The binder covers a patch of strands and loops, edged by a helix, on the two-component response-regulatory protein YehT from Enterobacteriaceae. The surface mixes nonpolar and aromatic side chains with charged ones.

The target sequence is: MRQERSKQDVSLLPENQQALKFIPCTGHSRIYLLQMKDVAFVSSRMSGVYVTSHEGKEGFTELTLRTLESRTPLLRCHRQYLVNLAHLQEIRLEDNGQAELILRNGLTVPVSRRYLKSLKEAIGL

The starting binder, a 67-residue minibinder, is: EEEELEELEPLEFDLNDEASIRRFLNNPVVQRFLRKYGDQFDEEEMGLRGFARRLFYFVAMKLQDQQ

A model of the two together, with the target as the first chain:
Amino acid sequence: MRQERSKQDVSLLPENQQALKFIPCTGHSRIYLLQMKDVAFVSSRMSGVYVTSHEGKEGFTELTLRTLESRTPLLRCHRQYLVNLAHLQEIRLEDNGQAELILRNGLTVPVSRRYLKSLKEAIGL
Amino acid sequence: EEEELEELEPLEFDLNDEASIRRFLNNPVVQRFLRKYGDQFDEEEMGLRGFARRLFYFVAMKLQDQQ
């Protein structure tokens, strides 16, 4: 064992990390844990990564989109979005190979062409 | 382990309310983490709100990594 360890070496990230059951979030004044079942979607913006609950509440998270994609059941559907298919109500297919996901709370999430095939497979289309 | 994760759920607090922050800091799970990892944090440098926020993320992720 001669690994003088750099804990920051990305090439050595543990492949067996546990799936997240909660996402830590910061709202205006409150800091909280959001249960995975309550997550509707995650969006990446210039100002950071935001988690939207199925009730429509939005919070900032210090976790990255990459971390959330790798450690949660959320599905990447767009370069800037992860979605929880458990809250999906409708998919609206577009002629240009893109789509929109309509969630049970009325919010919409875009699907870009790159991700449409894997999305269709995940929902049985 | 399951019970520690469930104690994590009530860790929500108000960053604008010092009493709320101190209730979070006094949580037994948080205190165990402070005893073990506390030298990684400097409340004087970070300020109470920054310290609590940084610690919250640390505890939340560390507990889920231990499950």

All structures and binding outcomes here are computed from predicted interfaces, and none is measured. Each design is made from, and compared with, the best so far, called the reference. Changes always refer to binder residues.

What does Asp14Asn/Tyr57Leu do to binding? Asp14, in a loop, hydrogen-bonds to target Ser29. Tyr57, in the fourth helix, lies against target Pro24, Ile31 and Glu62 and hydrogen-bonds to the backbone of Pro24 and Glu62. Predicted binding becomes weaker, so the reference stays. Asn14 keeps its bond, but Leu57 loses Ile31 and, having no hydroxyl, both hydrogen bonds, which is the likelier cost.

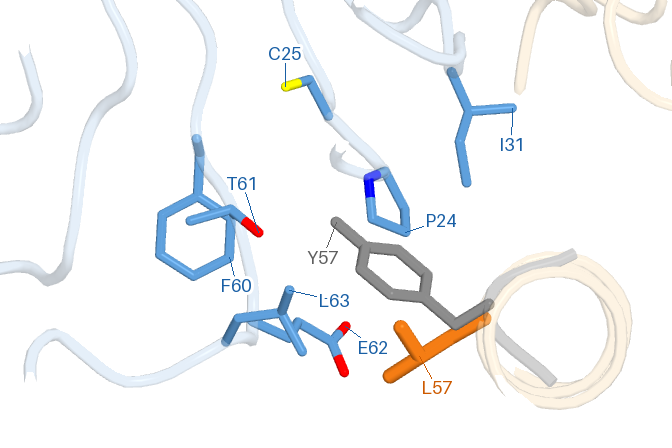
Tyr57Leu near target Pro24, Ile31 and Glu62, with the old side chain gray, the new one orange and target residues blue. Throughout, dashed lines are the polar contacts of just the one model drawn; only those that persist from model to model count as bonds in the text.

Which word describes the effect of Glu2Gln/Glu9Lys/Glu12Ser/Phe51Tyr? Glu2 forms a salt bridge with target Lys21, Glu9 contacts target Phe22 and Gln35, and Glu12 pairs with target Arg30 while resting on Tyr32. Phe51 has no steady contact. Improvement is the prediction, and this becomes the reference. Ser12 hydrogen-bonds to Arg30 and still meets Tyr32, Lys9 only grazes the target, and Gln2 and Tyr51 stay clear. The two salt bridges seem dispensable, though no single change can take the credit.

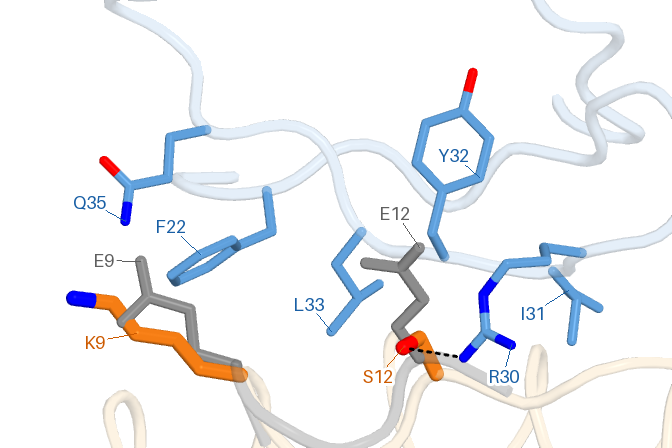
Glu12Ser and Glu9Lys with target Phe22, Arg30, Tyr32 and Gln35.

Would a colleague be right to expect poorer binding from Asn16Ser/Arg53Asn/Phe56His/Met61Ala? Asn16 brushes target Ser29. In the fourth helix, Arg53 pairs with target Glu62, Phe56 covers target Pro24, Ile31, Tyr32 and Leu33, and Met61 meets target Leu20, Pro24 and Leu63. Yes, predicted binding is far poorer, and the design is dropped. The complex cannot be modelled reliably, so the new contacts are unknown. Giving up two large nonpolar side chains and a salt bridge together plausibly undermines the interface.

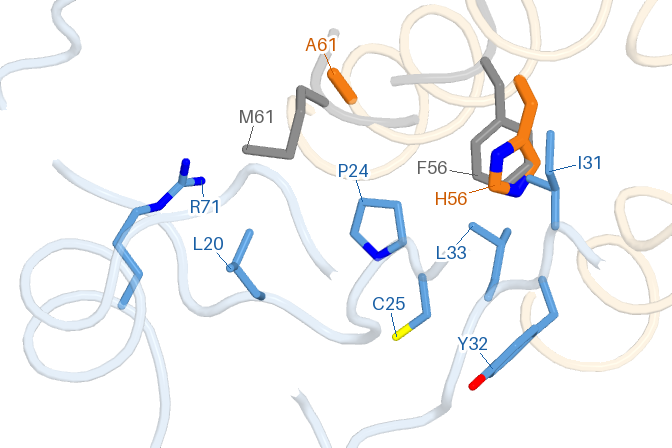
Phe56His and Met61Ala with target Leu20, Pro24, Ile31, Tyr32 and Leu33.

Does Pro10Gly/Phe33Lys leave affinity intact? Neither Pro10, in a loop, nor Phe33, in the third helix, steadily touches the target. Yes, predicted affinity is about the same, and the reference stays. The new residues also lie outside the interface, which probably explains the tolerance.

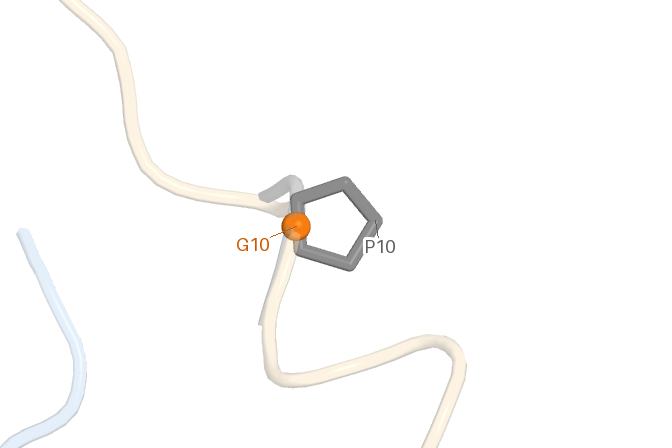
Pro10Gly, with no target residue close enough to be drawn.

Is Gln64Met/Gln67Glu a poorer binder than the reference? Gln64 rests on target Leu20 and Phe22 and hydrogen-bonds to the backbone of Lys21 and Phe22. Gln67, the binder's last residue, bonds through its backbone to target Gln18. Yes, it is predicted to be poorer, and is set aside. Met64 keeps the packing but cannot replace the amide's hydrogen bonds, while Glu67 leaves Gln18 and only skims Lys21. The lost polar contacts probably matter.

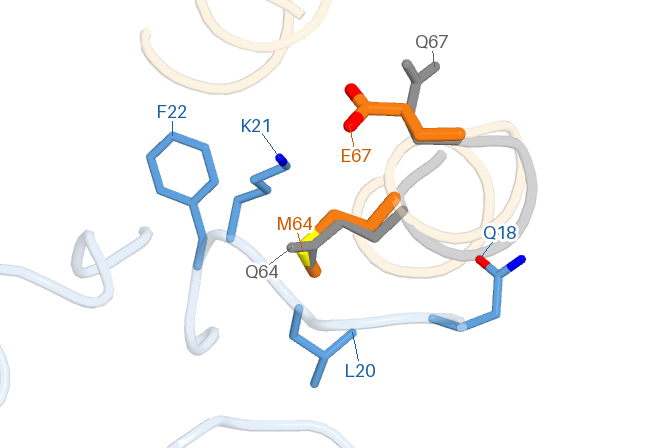
Gln64Met and Gln67Glu with target Gln18, Leu20, Lys21 and Phe22.

How is binding affected by Leu5Glu/Phe13Thr? Leu5, in the first helix, lies against target Lys21 and Phe22. Phe13, in a loop, packs against target Ile31 and bonds to it backbone to backbone. Very negatively, in the prediction, so neither change is kept. Glu5 gains a salt bridge with Lys21 but loses Phe22. Thr13 keeps its contacts, yet binder Arg53 and Tyr57 slip off Ile31. The new charge pair apparently cannot make up for reduced nonpolar packing.

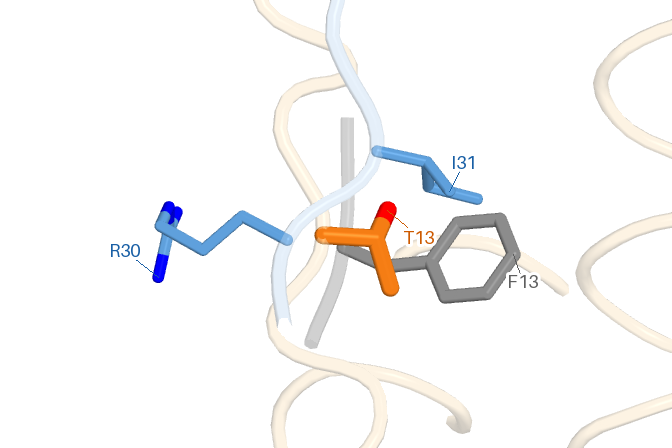
Phe13Thr beside target Arg30 and Ile31.

What consequence does Leu15Ile/Leu63Val have? Leu15, in the same loop, bonds backbone to backbone with target Ser29 and touches Ile31, while binder Leu63 has no steady contact. Predicted binding becomes stronger, making this the reference. Ile15 keeps the bond and lies against Ser29 and Arg30, and Val63 remains off the target. Isoleucine's shape may suit this loop better, although an indirect effect of Val63 is possible.

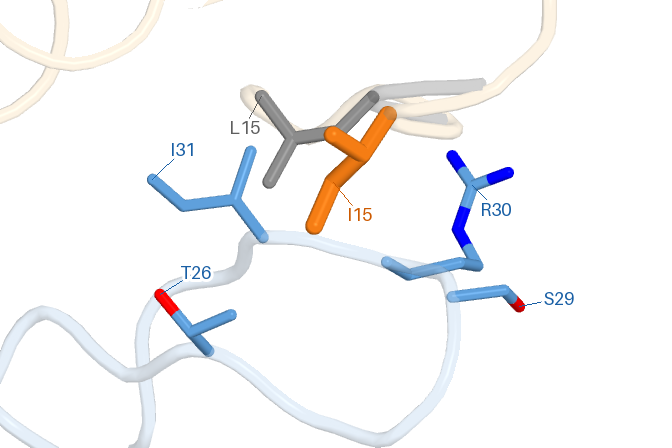
Leu15Ile with target Ser29, Arg30 and Ile31.

What follows from Phe13Tyr/Asp14Leu? Phe13 sits on target Ile31, and Asp14 now only brushes target Ser29 and Arg30. Decline is predicted, and the reference stands. Tyr13 holds Ile31 and Leu14 leans on Arg30. Binder Leu11 gains a backbone bond to target Leu33, but binder Leu8 and Lys9 lose Phe22, and Ser12 loses Tyr32. This rearrangement may cost more than it returns.

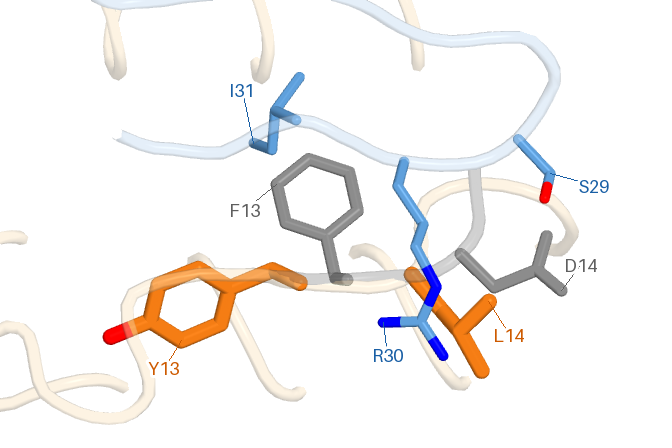
Phe13Tyr and Asp14Leu with target Ser29, Arg30 and Ile31.

Is it fair to suspect that Leu11Trp/Ser12Leu/Asp14Tyr/Arg53Ser binds more poorly? Leu11 and Asp14 make only glancing contacts, Ser12 bonds to target Arg30 and touches Tyr32, and Arg53 pairs with target Glu62. Yes, modelled binding is weaker, and the changes are discarded. Trp11, Leu12 and Tyr14 lie against target Leu33, Tyr32 and Arg30 respectively, but the hydrogen bond and salt bridge are gone. Added bulk seems a poor substitute for them.

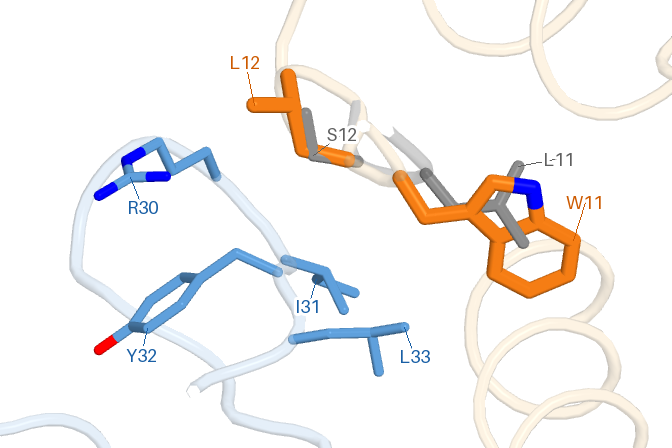
Ser12Leu and Leu11Trp with target Arg30, Tyr32 and Leu33.

Does affinity survive Ser12Asp/Gln67Thr unchanged? Ser12 contacts target Arg30 and Tyr32, and Gln67 has no steady partner in this reference. No, predicted affinity drops, and the reference stays. Asp12 forms a salt bridge with Arg30 and keeps Tyr32, while Thr67 grazes target Gln18. The contacts offer no clear explanation, though an exposed salt bridge often barely repays the cost of shedding water.

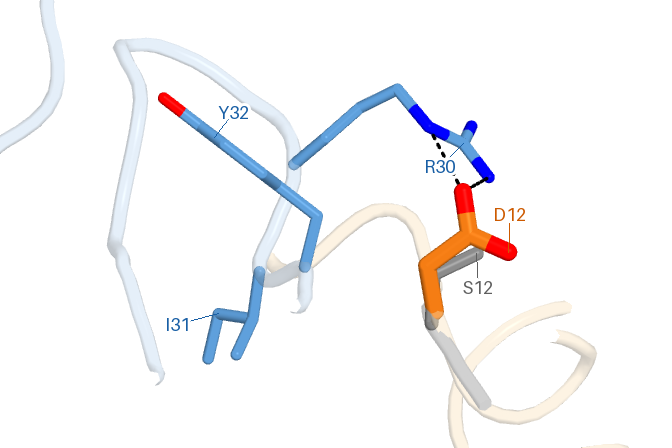
Ser12Asp with target Arg30, Ile31 and Tyr32.

Does Ser20Gly/Tyr57Ala make a poorer binder? Ser20, in the second helix, brushes target Arg30, and Tyr57 packs and hydrogen-bonds at target Pro24 and Glu62 while touching Ile31. Yes, a far poorer one is predicted, and it is not kept. Ala57 still touches Pro24 and Glu62 but loses Ile31 and both bonds, and Gly20 has no steady contact. Removing the ring and hydroxyl is the likely cause, though glycine may also loosen its helix.

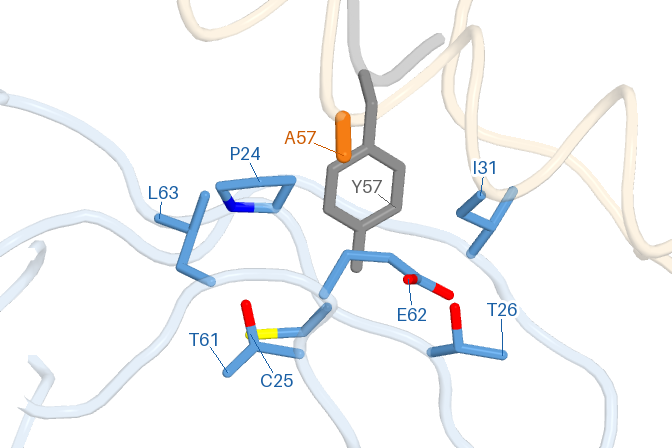
Tyr57Ala with target Pro24, Ile31 and Glu62.

How does binding respond to Phe13Met/Asp14Lys? Phe13 rests on target Ile31, and Asp14 lies at the edge of target Ser29 and Arg30. The predicted response is strongly negative, so the reference holds. Met13 keeps Ile31, but binder Phe56 loses target Pro24 and Tyr57 loses Ile31. Lys14 puts a positive charge beside Arg30, so repulsion may compound looser packing.

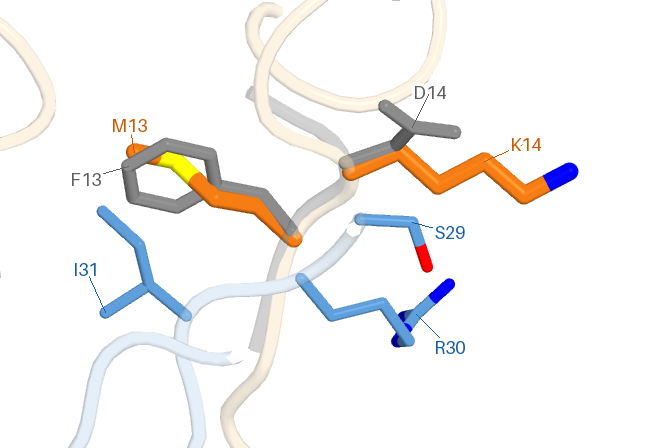
Phe13Met and Asp14Lys with target Ser29, Arg30 and Ile31.

What does Ser12Glu/Ile15Glu mean for binding? Both original residues contact target Arg30, with Ser12 also on Tyr32 and Ile15 on Ser29. Predicted binding becomes much weaker, and the design is left behind. Glu12 bonds to the backbone of target Leu33, and Glu15 keeps the Ser29 bond while lying against Ile31. Neither pairs with Arg30, and an unpaired charge against nonpolar Ile31 is probably costly.

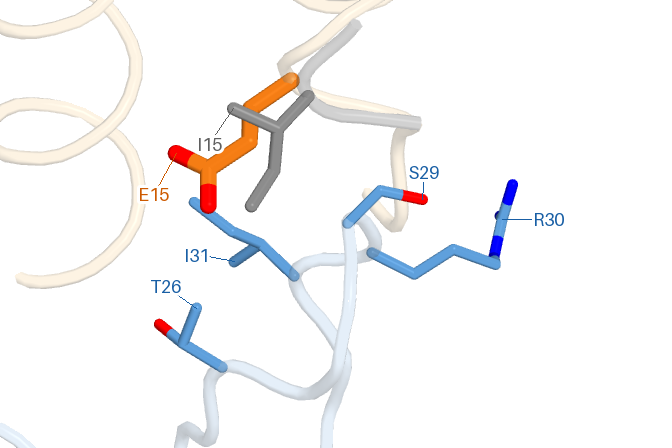
Ile15Glu with target Ser29, Arg30 and Ile31.

What verdict sums up Ile15Val/Tyr57Gln? Ile15 lies on target Ser29 and Arg30, and Tyr57 spans target Pro24, Ile31 and Glu62. Decline, and a steep one, is the prediction, leaving the reference in place. Val15 keeps its backbone bond and trades Arg30 for Ile31, while Gln57 retains only packing on Pro24. Although polar, glutamine reproduces neither of tyrosine's hydrogen bonds, which suggests that reach and shape matter too.

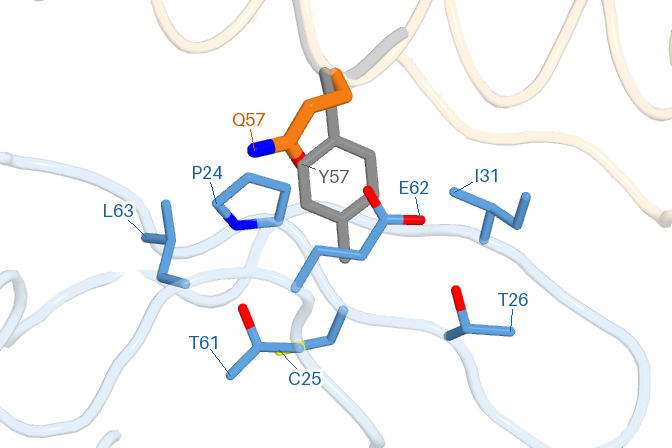
Tyr57Gln with target Pro24, Ile31 and Glu62.

Would you agree with a colleague who thinks Phe13Trp/Gln67His binds more poorly? Phe13 packs and bonds at target Ile31, and Gln67 has no steady contact. Your colleague is right as far as the prediction goes, and by a wide margin, so the reference stays. Trp13 keeps Ile31 and His67 skims target Gln18, but binder Leu8 loses Phe22 and Leu33, and Ser12 loses Tyr32. The larger ring may displace the neighbouring stretch of binder.

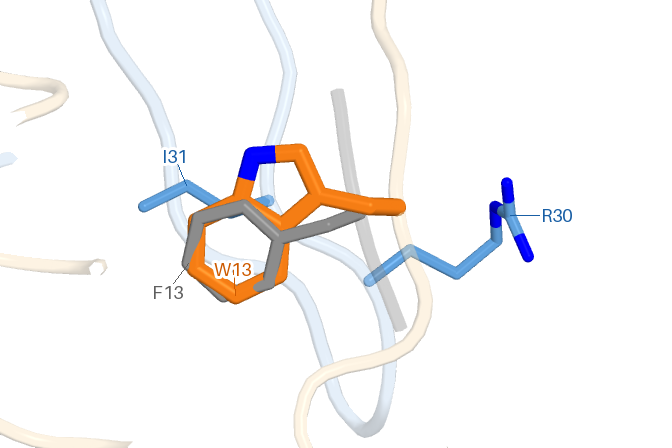
Phe13Trp beside target Arg30 and Ile31.

Does Asn27Lys/Phe33His leave affinity where it was? Neither Asn27, in a loop, nor Phe33, in the third helix, steadily contacts the target. No, predicted affinity actually increases, and this becomes the reference. Both new residues stay off the target, and binder Tyr57 even loses its packing on Ile31, so the contacts do not explain the gain.

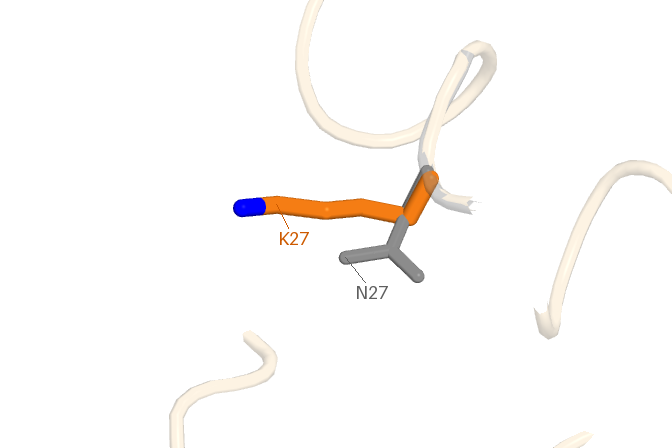
Asn27Lys, with no target residue close enough to be drawn.

That design is the best overall, with a confidently modelled interface and far stronger predicted binding than the starting binder. It carries Glu2Gln/Glu9Lys/Glu12Ser/Leu15Ile/Asn27Lys/Phe33His/Phe51Tyr/Leu63Val.

Its sequence is: EQEELEELKPLSFDINDEASIRRFLNKPVVQRHLRKYGDQFDEEEMGLRGYARRLFYFVAMKVQDQQ

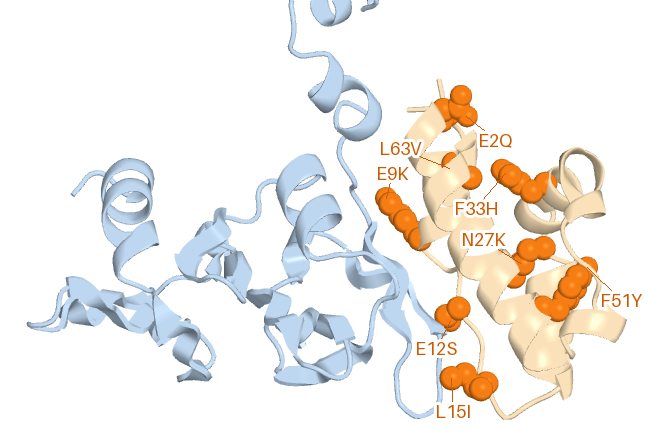
The whole final complex, with the target pale blue, the binder pale orange and side chains that differ from the start as orange spheres.

What does this target want from a binder? Since changes always come in groups, preferences at single positions are inferences. The predictions favor nonpolar cover for target Leu20, Phe22, Pro24, Ile31 and Leu33, supplied by binder Leu5, Leu8, Phe13, Phe56 and Met61. They favor Tyr57 and Gln64, which both pack and hydrogen-bond to the target's backbone, and Arg53 opposite target Glu62. Binder Asp65 pairs with target Arg71, though its importance is untested. In the loop that bonds to the backbone of target Ser29 and Ile31, they favor a small neutral serine at 12, phenylalanine at 13 and isoleucine at 15.

The predictions argue against replacing Phe13 or Tyr57, shrinking the nonpolar side chains of the fourth helix, adding acids at 5, 12 or 15, or placing lysine at 14 beside target Arg30. On this surface they favor keeping nonpolar packing and backbone hydrogen bonds over adding salt bridges or bulk.